Designing a minibinder for an Rrf2 family regulator

The target is an Rrf2 family transcriptional regulator from candidate phyla bacteria.

Target sequence: MFLTRRSDYGLQAVFALARSSGFVSAKQIAQERNLPAAFVKKLLQKLCRAGLVKASVGKQGGYRLARAPEKISIRELLQALEGDLAPVSCLARDHRCDLADGCTTQHIWAQIDHKIQEALESISLKDIL

Starting binder: MPYTREDLTDLVEMMVEDGEFKKLDTFSDFLKKMRKEYGVNVEKFYDFLKELWDKFKEEEENQ

Computed backbone of the complex, before any changes:
């Protein structure tokens, strides 16, 4: 499984934002979800850099979704949180396969990766609220 | 809101991805940041944080 605690916590934070009508602080999200507040803040900053979340500046700043939930795919969220979503290391963007011998297995994993990406793209944040 | 070892691993991985980790010159600086910025109980996790520091600093030096 390429998903980790950051994806679990990140999705929980995003759910909290989607259920709110305004900006929500990292502290409020962490309290509601029983998560470490600084971890939540780091996840929200990561989502901001990906363009999925907007931050309000200032001491009482907070976060909200950058787009409506129906316009945010699960693929975008997971890509922002995990980076590379490749099912095996030889498909990872920053990895090279040393066994480039016409490997049928790599070709199969590339087809599987493509289908996984399509499935994740077809599911919006609204679909799982 | 206690951290787990898995939480700390993910947190440090995100610090590496963000460029925050490379700015830390010493293990002492890393512990200060984990305690002050992230609220980590560095006394409880001292040995594990040392493992993470060594691992990711070695990875930085390799590329």
């Amino acid at each position: 499984m390429f998903l980790t605690r950051r994806s679990d916590y990140g999705l929980q934070a995003v759910f909290a934002l989607a259920r709110s009508s305004g900006f929500v602080s990292a502290k409020q999200i962490a309290q509601e979800r029983n998560l470490p507040a600084a971890f939540v803040k780091k996840l929200l900053q990561k989502l901001c850099r990906a363009g999925l979340v907007k931050a309000s500046v200032g001491k009482q700043g907070g976060y909200r979704l950058a787009r409506a939930p129906e316009k945010i795919s699960i693929r975008e969220l997971l890509q922002a949180l995990e980076g590379d979503l490749a099912p095996v290391s030889c498909l990872a963007r920053d990895h090279r396969c040393d066994l480039a011998d016409g490997c049928t297995t790599q070709h199969i994993w590339a087809q599987i990766d493509h289908k996984i990406q399509e499935a994740l793209e077809s599911i919006s944040l609204k679909d799982i609220l | 809101m206690p951290y787990t070892r898995e939480d700390l691993t993910d947190l440090v991985e995100m610090m590496v991805e963000d460029g925050e980790f490379k700015k830390l010159d010493t293990f002492s600086d890393f512990l200060k940041k984990m305690r002050k910025e992230y609220g980590v109980n560095v006394e409880k996790f001292y040995d594990f944080l040392k493992e993470l520091w060594d691992k990711f600093k070695e990875e930085e030096e390799n590329q």

Every structure and outcome here comes from computer prediction, not from a laboratory assay.

Trial 1. Met14Leu, Asp18Thr and Glu20Asp change the binder's first helix and the following loop. Met14 rests against target Arg6, Phe39, Lys42 and Leu43, Asp18 forms salt bridges with target Lys42 and Arg49, and Glu20 also pairs with Lys42. The substitutions make the binder's predicted binding worse. The variant has no reliable placement. Removing one acid and shortening another may weaken the charge pairing.

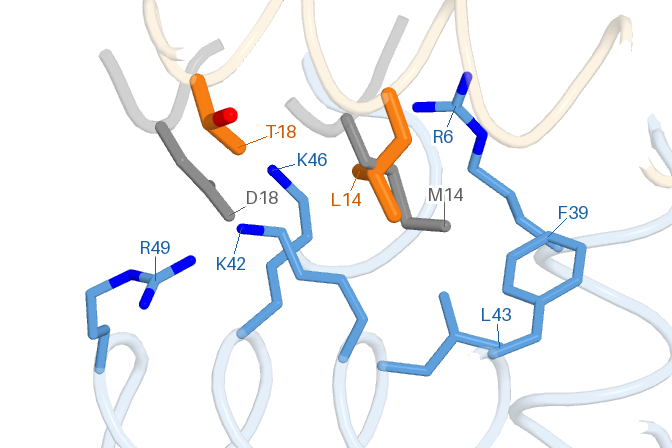
Met14Leu and Asp18Thr near target Arg6, Phe39, Lys42 and Arg49, with old side chains gray, new ones orange and target residues blue. The close-ups each come from a single predicted structure, whose polar contacts are dashed; a bond that most other predictions lack is treated as absent in the text.

Trial 2. Met14Phe puts a rigid ring where flexible methionine meets target Phe39 and Leu43, while Glu20Gln neutralizes a partner of target Lys42. The pair is likely a setback. No convincing complex emerges, and either crowding or the missing charge could be responsible.

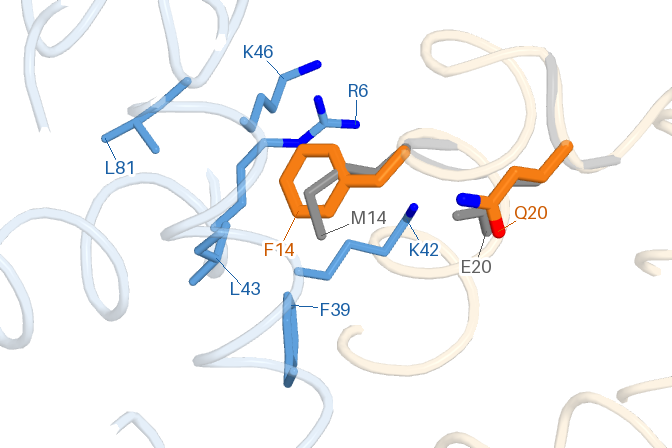
Met14Phe and Glu20Gln, overlaid on the earlier design's pose, near target Arg6, Phe39, Lys42 and Leu43.

Trial 3. Glu17Gln, Glu20Ser and Tyr38Gln come together. Glu17 pairs with target Arg6 and Lys46, Glu20 with target Lys42, and Tyr38, in the binder's second helix, leans on target Ala38 and Lys42. Predicted binding is diminished. The docking is uncertain, plausibly because acids facing a positive surface disappear along with an aromatic ring.

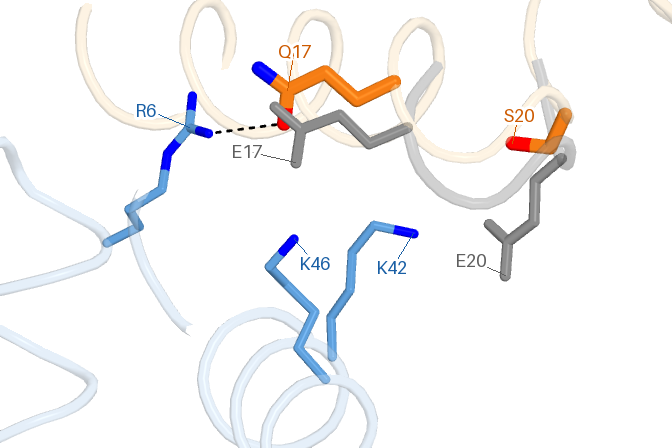
Glu17Gln and Glu20Ser with target Arg6, Lys42 and Lys46.

Trial 4. Met14Ile and Glu17Phe replace the methionine beside target Phe39 and Leu43 and the glutamate bridging target Arg6 and Lys46. They make the design bind worse in the prediction. Its position is unresolved. Isoleucine branches near the backbone and may fit awkwardly, and phenylalanine cannot form salt bridges.

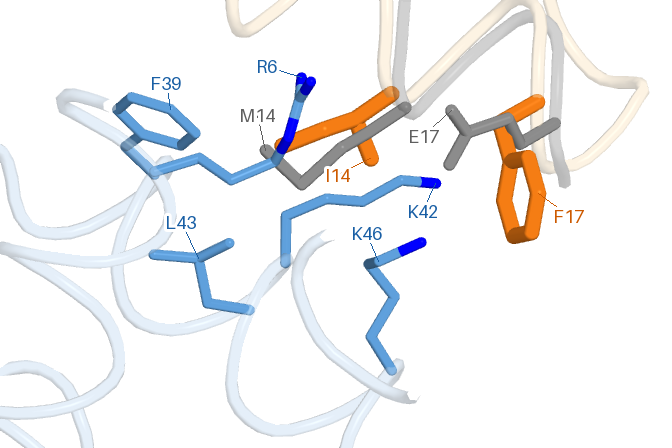
Met14Ile and Glu17Phe with target Arg6, Phe39, Leu43 and Lys46.

Trial 5. Leu11Phe and Met15Leu alter first-helix residues that face target Lys42, which Leu11 touches and Met15 only grazes. The pair is likely an improvement. Phe11 spreads across target Ala38, Phe39 and Lys42, and Leu15 settles against Lys42, although binder Tyr38 loses that contact. Fuller nonpolar coverage, including the lysine's hydrocarbon stem, probably helps. Both substitutions carry forward into the current lead.

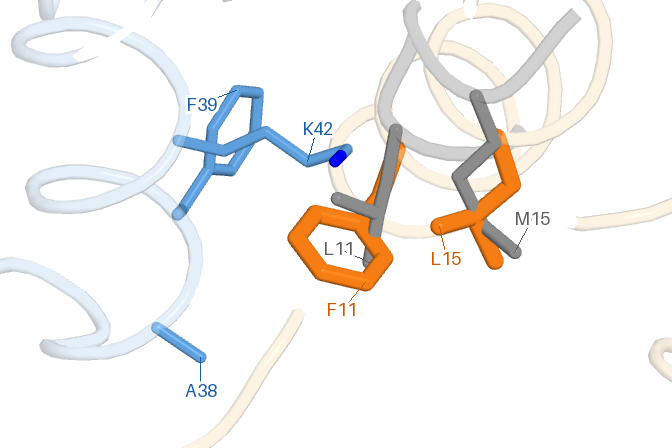
Leu11Phe and Met15Leu with target Ala38, Phe39 and Lys42.

Trial 6. Met1Arg changes the binder's first residue, which lies along the target loop of Asn34, Leu35 and Pro36. Predicted binding is preserved. Arg1 keeps those contacts and adds hydrogen bonds to target Tyr9 and the backbones of Asn34 and Leu35. However, it sits near the like-charged target Arg5, and binder Phe11 slips off target Ala38, which may cancel the gain. The current lead keeps Met1.

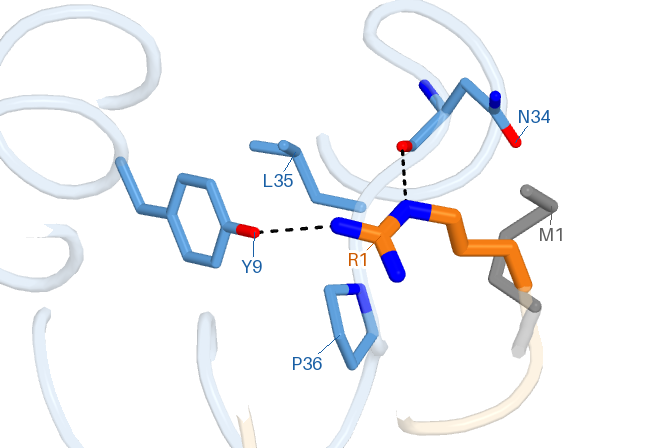
Met1Arg with target Tyr9, Asn34, Leu35 and Pro36.

Trial 7. Tyr3Phe, Glu6Ala and Leu24Val are made together. Tyr3, in the opening loop, touches target Pro36, Glu6 forms a salt bridge with target Arg5, and Leu24 has no consistent target contact. The trio makes the design bind better in the prediction. Phe3 now reaches target Ala38 and Phe39 as well, Ala6 touches Arg5 without the charge pair, and Val24 stays off the interface. A ring without a hydroxyl may suit this nonpolar patch, though its share is not isolated. All three join the current lead.

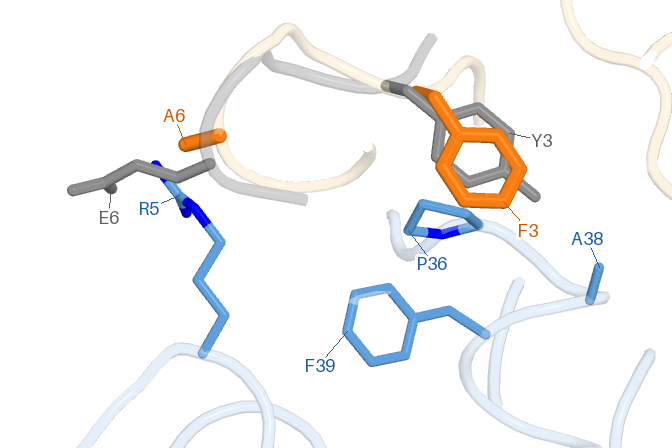
Tyr3Phe and Glu6Ala with target Arg5, Pro36, Ala38 and Phe39.

Trial 8. Phe3Ile swaps the ring lying on target Pro36, Ala38 and Phe39 for a branched side chain. It is likely a major setback. Ile3 reaches only Pro36, and binder Asp10 loses its hydrogen bond to the target Arg5 backbone. Being hydrophobic seems insufficient here without the ring's reach.

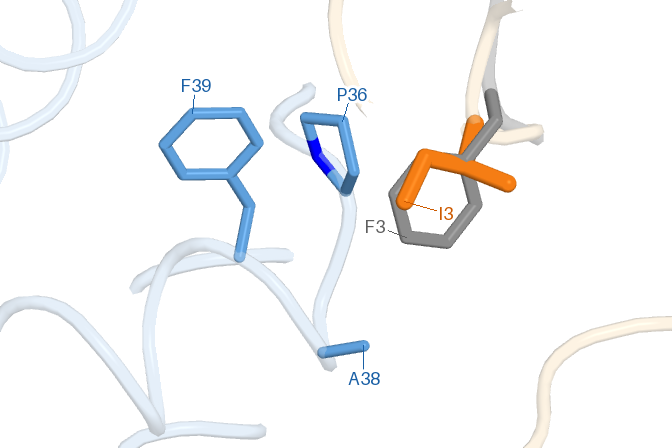
Phe3Ile with target Pro36, Ala38 and Phe39.

Trial 9. Glu17His replaces the acid paired with target Arg6. Predicted binding is sharply diminished. No dependable arrangement is found. Histidine is shorter and mostly neutral, so the lost salt bridge is a likely cause, consistent with the earlier variants carrying glutamine or phenylalanine here.

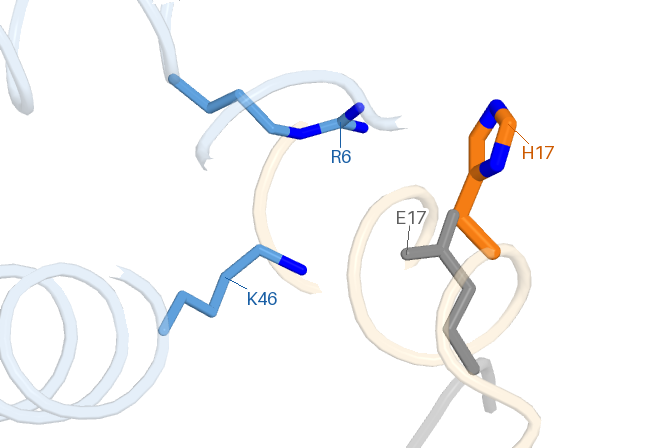
Glu17His with target Arg6 and Lys46.

Trial 10. Phe11Leu and Asp18Pro change the ring covering target Ala38, Phe39 and Lys42 and the acid bridging target Lys42 and Arg49. They make predicted binding far worse. The binder cannot be placed with confidence. Leucine offers less surface, while proline removes a charge and may distort the helix.

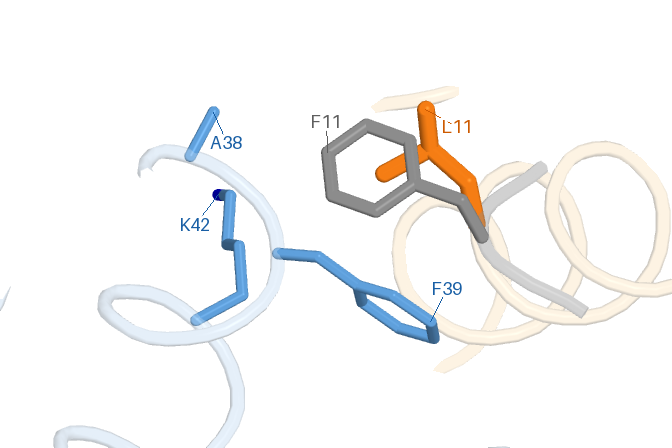
Phe11Leu with target Ala38, Phe39 and Lys42.

Trial 11. Tyr38Phe removes the hydroxyl from the binder ring touching target Ala38. It is likely a large setback. Phe38 keeps that contact, but binder Phe3 leaves target Ala38 and Phe39, and binder Asp10 loses its bond to the target Arg5 backbone. The hydroxyl may help position neighboring parts of the binder, though the contacts do not show how.

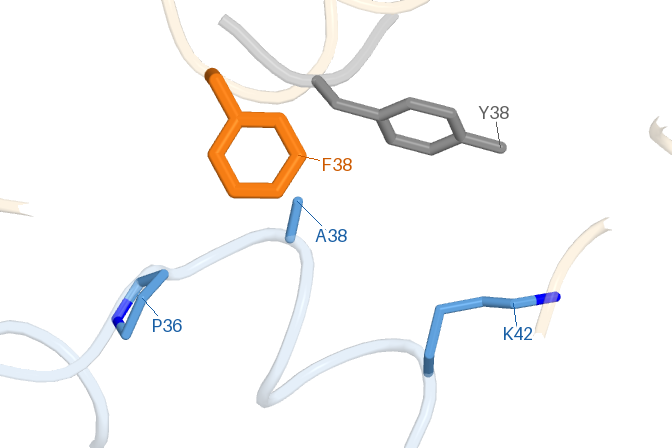
Tyr38Phe with target Pro36, Ala38 and Lys42.

Trial 12. Phe11Leu, now alone, shrinks the side chain over target Ala38, Phe39 and Lys42. Predicted binding is greatly diminished. The complex is poorly defined, so trial 10 did not need proline to go that way. The starting binder docks with leucine here, but the current lead appears to depend on the broader ring.

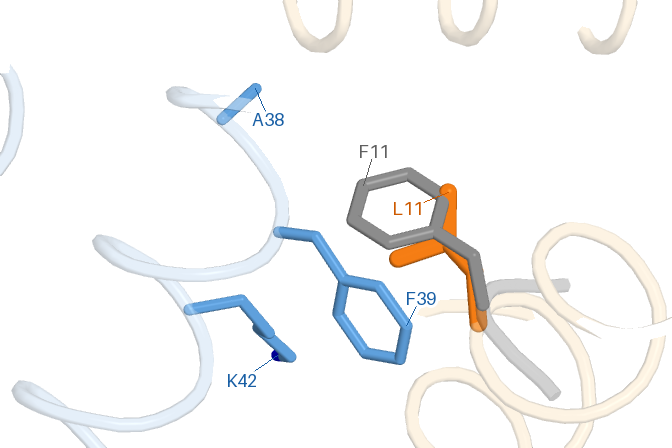
Phe11Leu alone, with target Ala38, Phe39 and Lys42.

Trial 13. Met1Arg returns, now alongside the substitutions from trial 7, with Met1 still lying along target Asn34, Leu35 and Pro36. It makes predicted binding better. Arg1 forms the same hydrogen bonds as in trial 6, this time without a close approach to target Arg5. Binder Asp10 also gains contact with Arg5, and Met14 with target Lys46. Avoiding repulsion may let the bonds pay off, a reminder that a substitution's value depends on its neighbors. Arg1 enters the current lead.

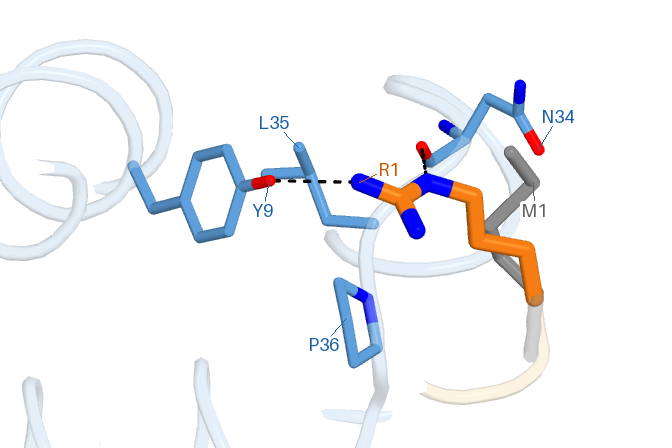
Met1Arg with target Tyr9 and the loop of Asn34, Leu35 and Pro36.

Trial 14. Met14Leu is tried alone, where methionine touches target Arg6, Phe39, Lys42, Leu43 and Lys46. It is likely a wash. Leu14 keeps all but Lys42, so a similarly sized aliphatic side chain seems adequate. This hints that the changed acids mattered in trial 1, although that background differed. The current lead retains Met14.

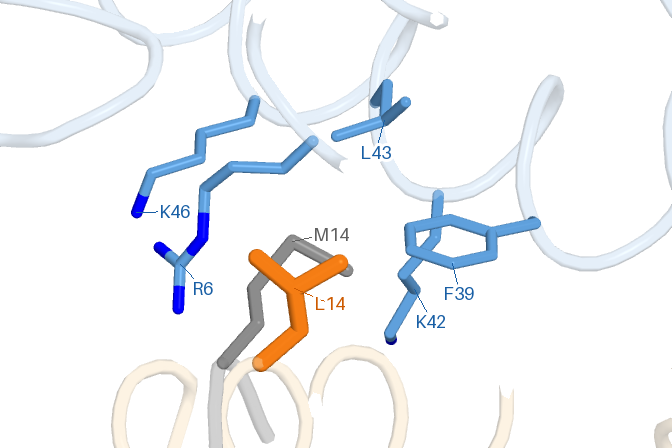
Met14Leu with target Arg6, Phe39, Lys42, Leu43 and Lys46.

Trial 15. Asp18Glu lengthens the acid that now pairs with target Lys46 and Arg49. Predicted binding is preserved. Glu18 keeps Arg49 and trades Lys46 for Lys42. With flexible positive side chains nearby, charge probably matters more than exact length. Asp18 stays.

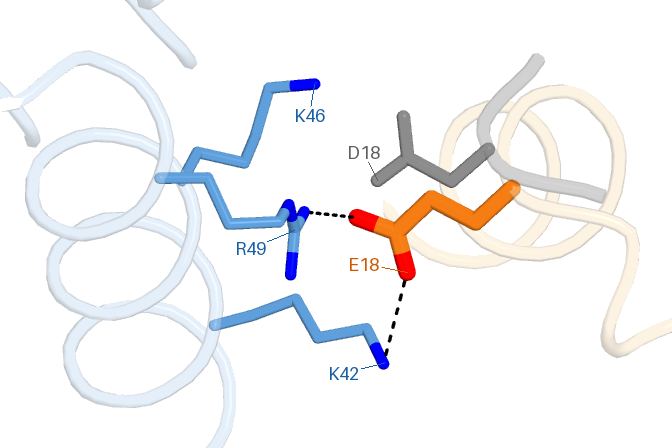
Asp18Glu with target Lys42, Lys46 and Arg49.

Trial 16. Glu13Met, Met14Leu and Asp18Asn alter the first helix. Glu13 only brushes target Arg6, Met14 sits against target Phe39, Leu43 and their neighbors, and Asp18 bridges target Lys46 and Arg49. The combination makes predicted binding far worse. No trustworthy pose results. Since Leu14 alone is tolerated, suspicion falls on the lost charges, especially that of Asp18.

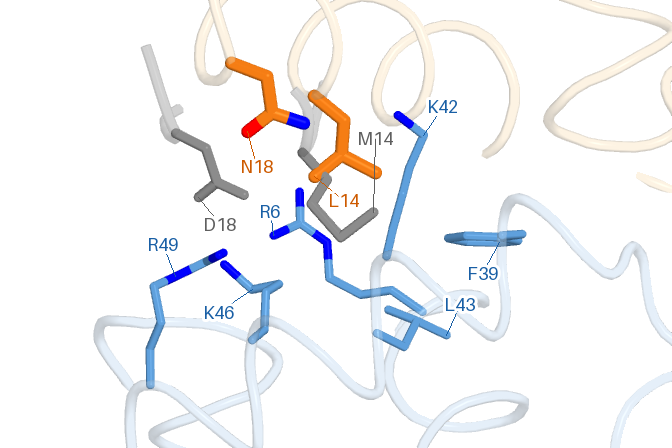
Met14Leu and Asp18Asn with target Phe39, Leu43, Lys46 and Arg49.

Trial 17. Ala6Phe, Asp10Asn and Glu20Phe come together. Ala6 lightly touches target Arg5. Asp10 binds both the side chain and backbone of Arg5 and touches target Phe39, while Glu20 pairs with target Lys42. The set is likely a severe setback. The binding geometry is uncertain. Lost salt bridges, added bulk or both could explain it.

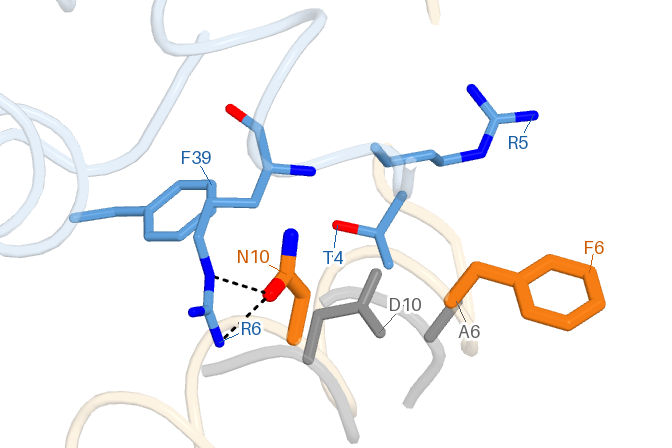
Asp10Asn and Ala6Phe with target Thr4, Arg5, Arg6 and Phe39.

Trial 18. Phe11Tyr adds a hydroxyl to the ring now resting on target Phe39 and Lys42. Predicted binding is diminished. Tyr11 keeps those contacts and even adds target Ala38, so the contacts do not explain the drop. Partly burying a polar group without a partner is one possible cost.

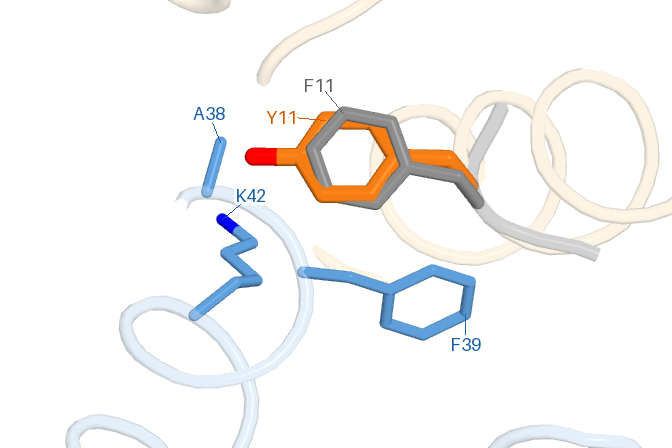
Phe11Tyr with target Ala38, Phe39 and Lys42.

Trial 19. Phe11Tyr is combined with Glu13Gly, changing the ring on target Phe39 and Lys42 and the glutamate skimming target Arg6. The pair makes predicted binding worse. Tyr11 sits as before, and Gly13 remains marginal to the interface. Glycine can loosen a helix, but the tyrosine alone could account for the result.

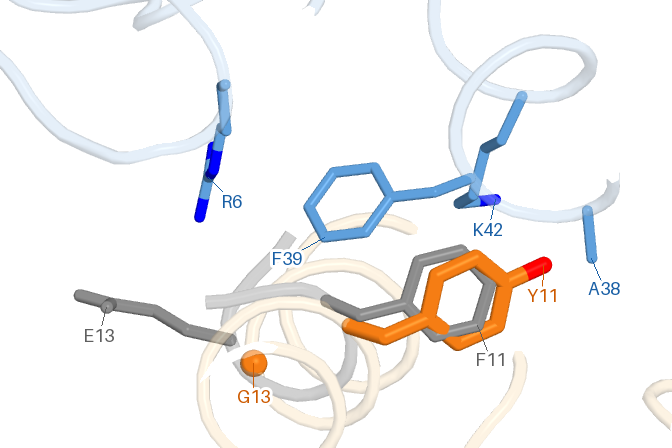
Phe11Tyr and Glu13Gly with target Arg6, Ala38, Phe39 and Lys42.

The best design overall comes from trial 13 and carries Met1Arg, Tyr3Phe, Glu6Ala, Leu11Phe, Met15Leu and Leu24Val. Its interface is confidently modelled, and it is predicted to bind far better than the starting binder.

Final binder: RPFTRADLTDFVEMLVEDGEFKKVDTFSDFLKKMRKEYGVNVEKFYDFLKELWDKFKEEEENQ

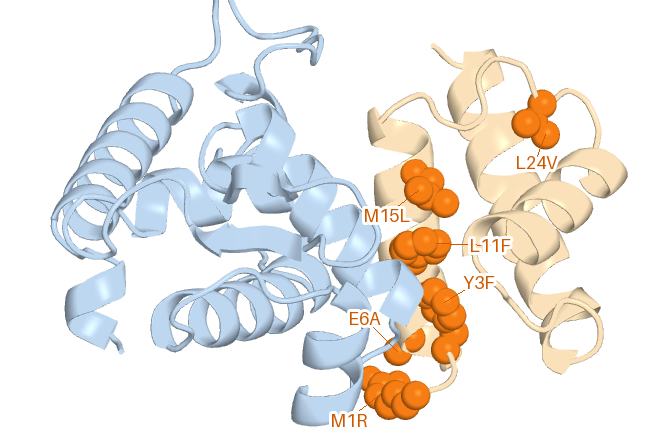
The final complex, with the target pale blue, the binder pale orange and side chains that differ from the start as orange spheres.

The predictions favor a binder that covers the target's nonpolar patch and meets the surrounding positive charges with acids. Binder positions 3 and 11 do best with phenylalanine, over target Pro36, Ala38, Phe39 and the stem of Lys42. Position 14 takes methionine or leucine against target Phe39 and Leu43, with binder Leu15 and Tyr38 extending the coverage. Around them, binder Asp7 and Asp10 pair with target Arg5, Glu17 with Arg6, Glu20 with Lys42, and either acid at position 18 with Arg49 and a nearby lysine. Arginine at binder position 1 is favored when it can reach target Tyr9 and the loop backbone while staying clear of Arg5.

The predictions argue against isoleucine at binder position 3, leucine or tyrosine at 11, and removing the hydroxyl of Tyr38. They also discourage neutralizing positions 10, 17, 18 and 20, although only position 17 is tested that way alone.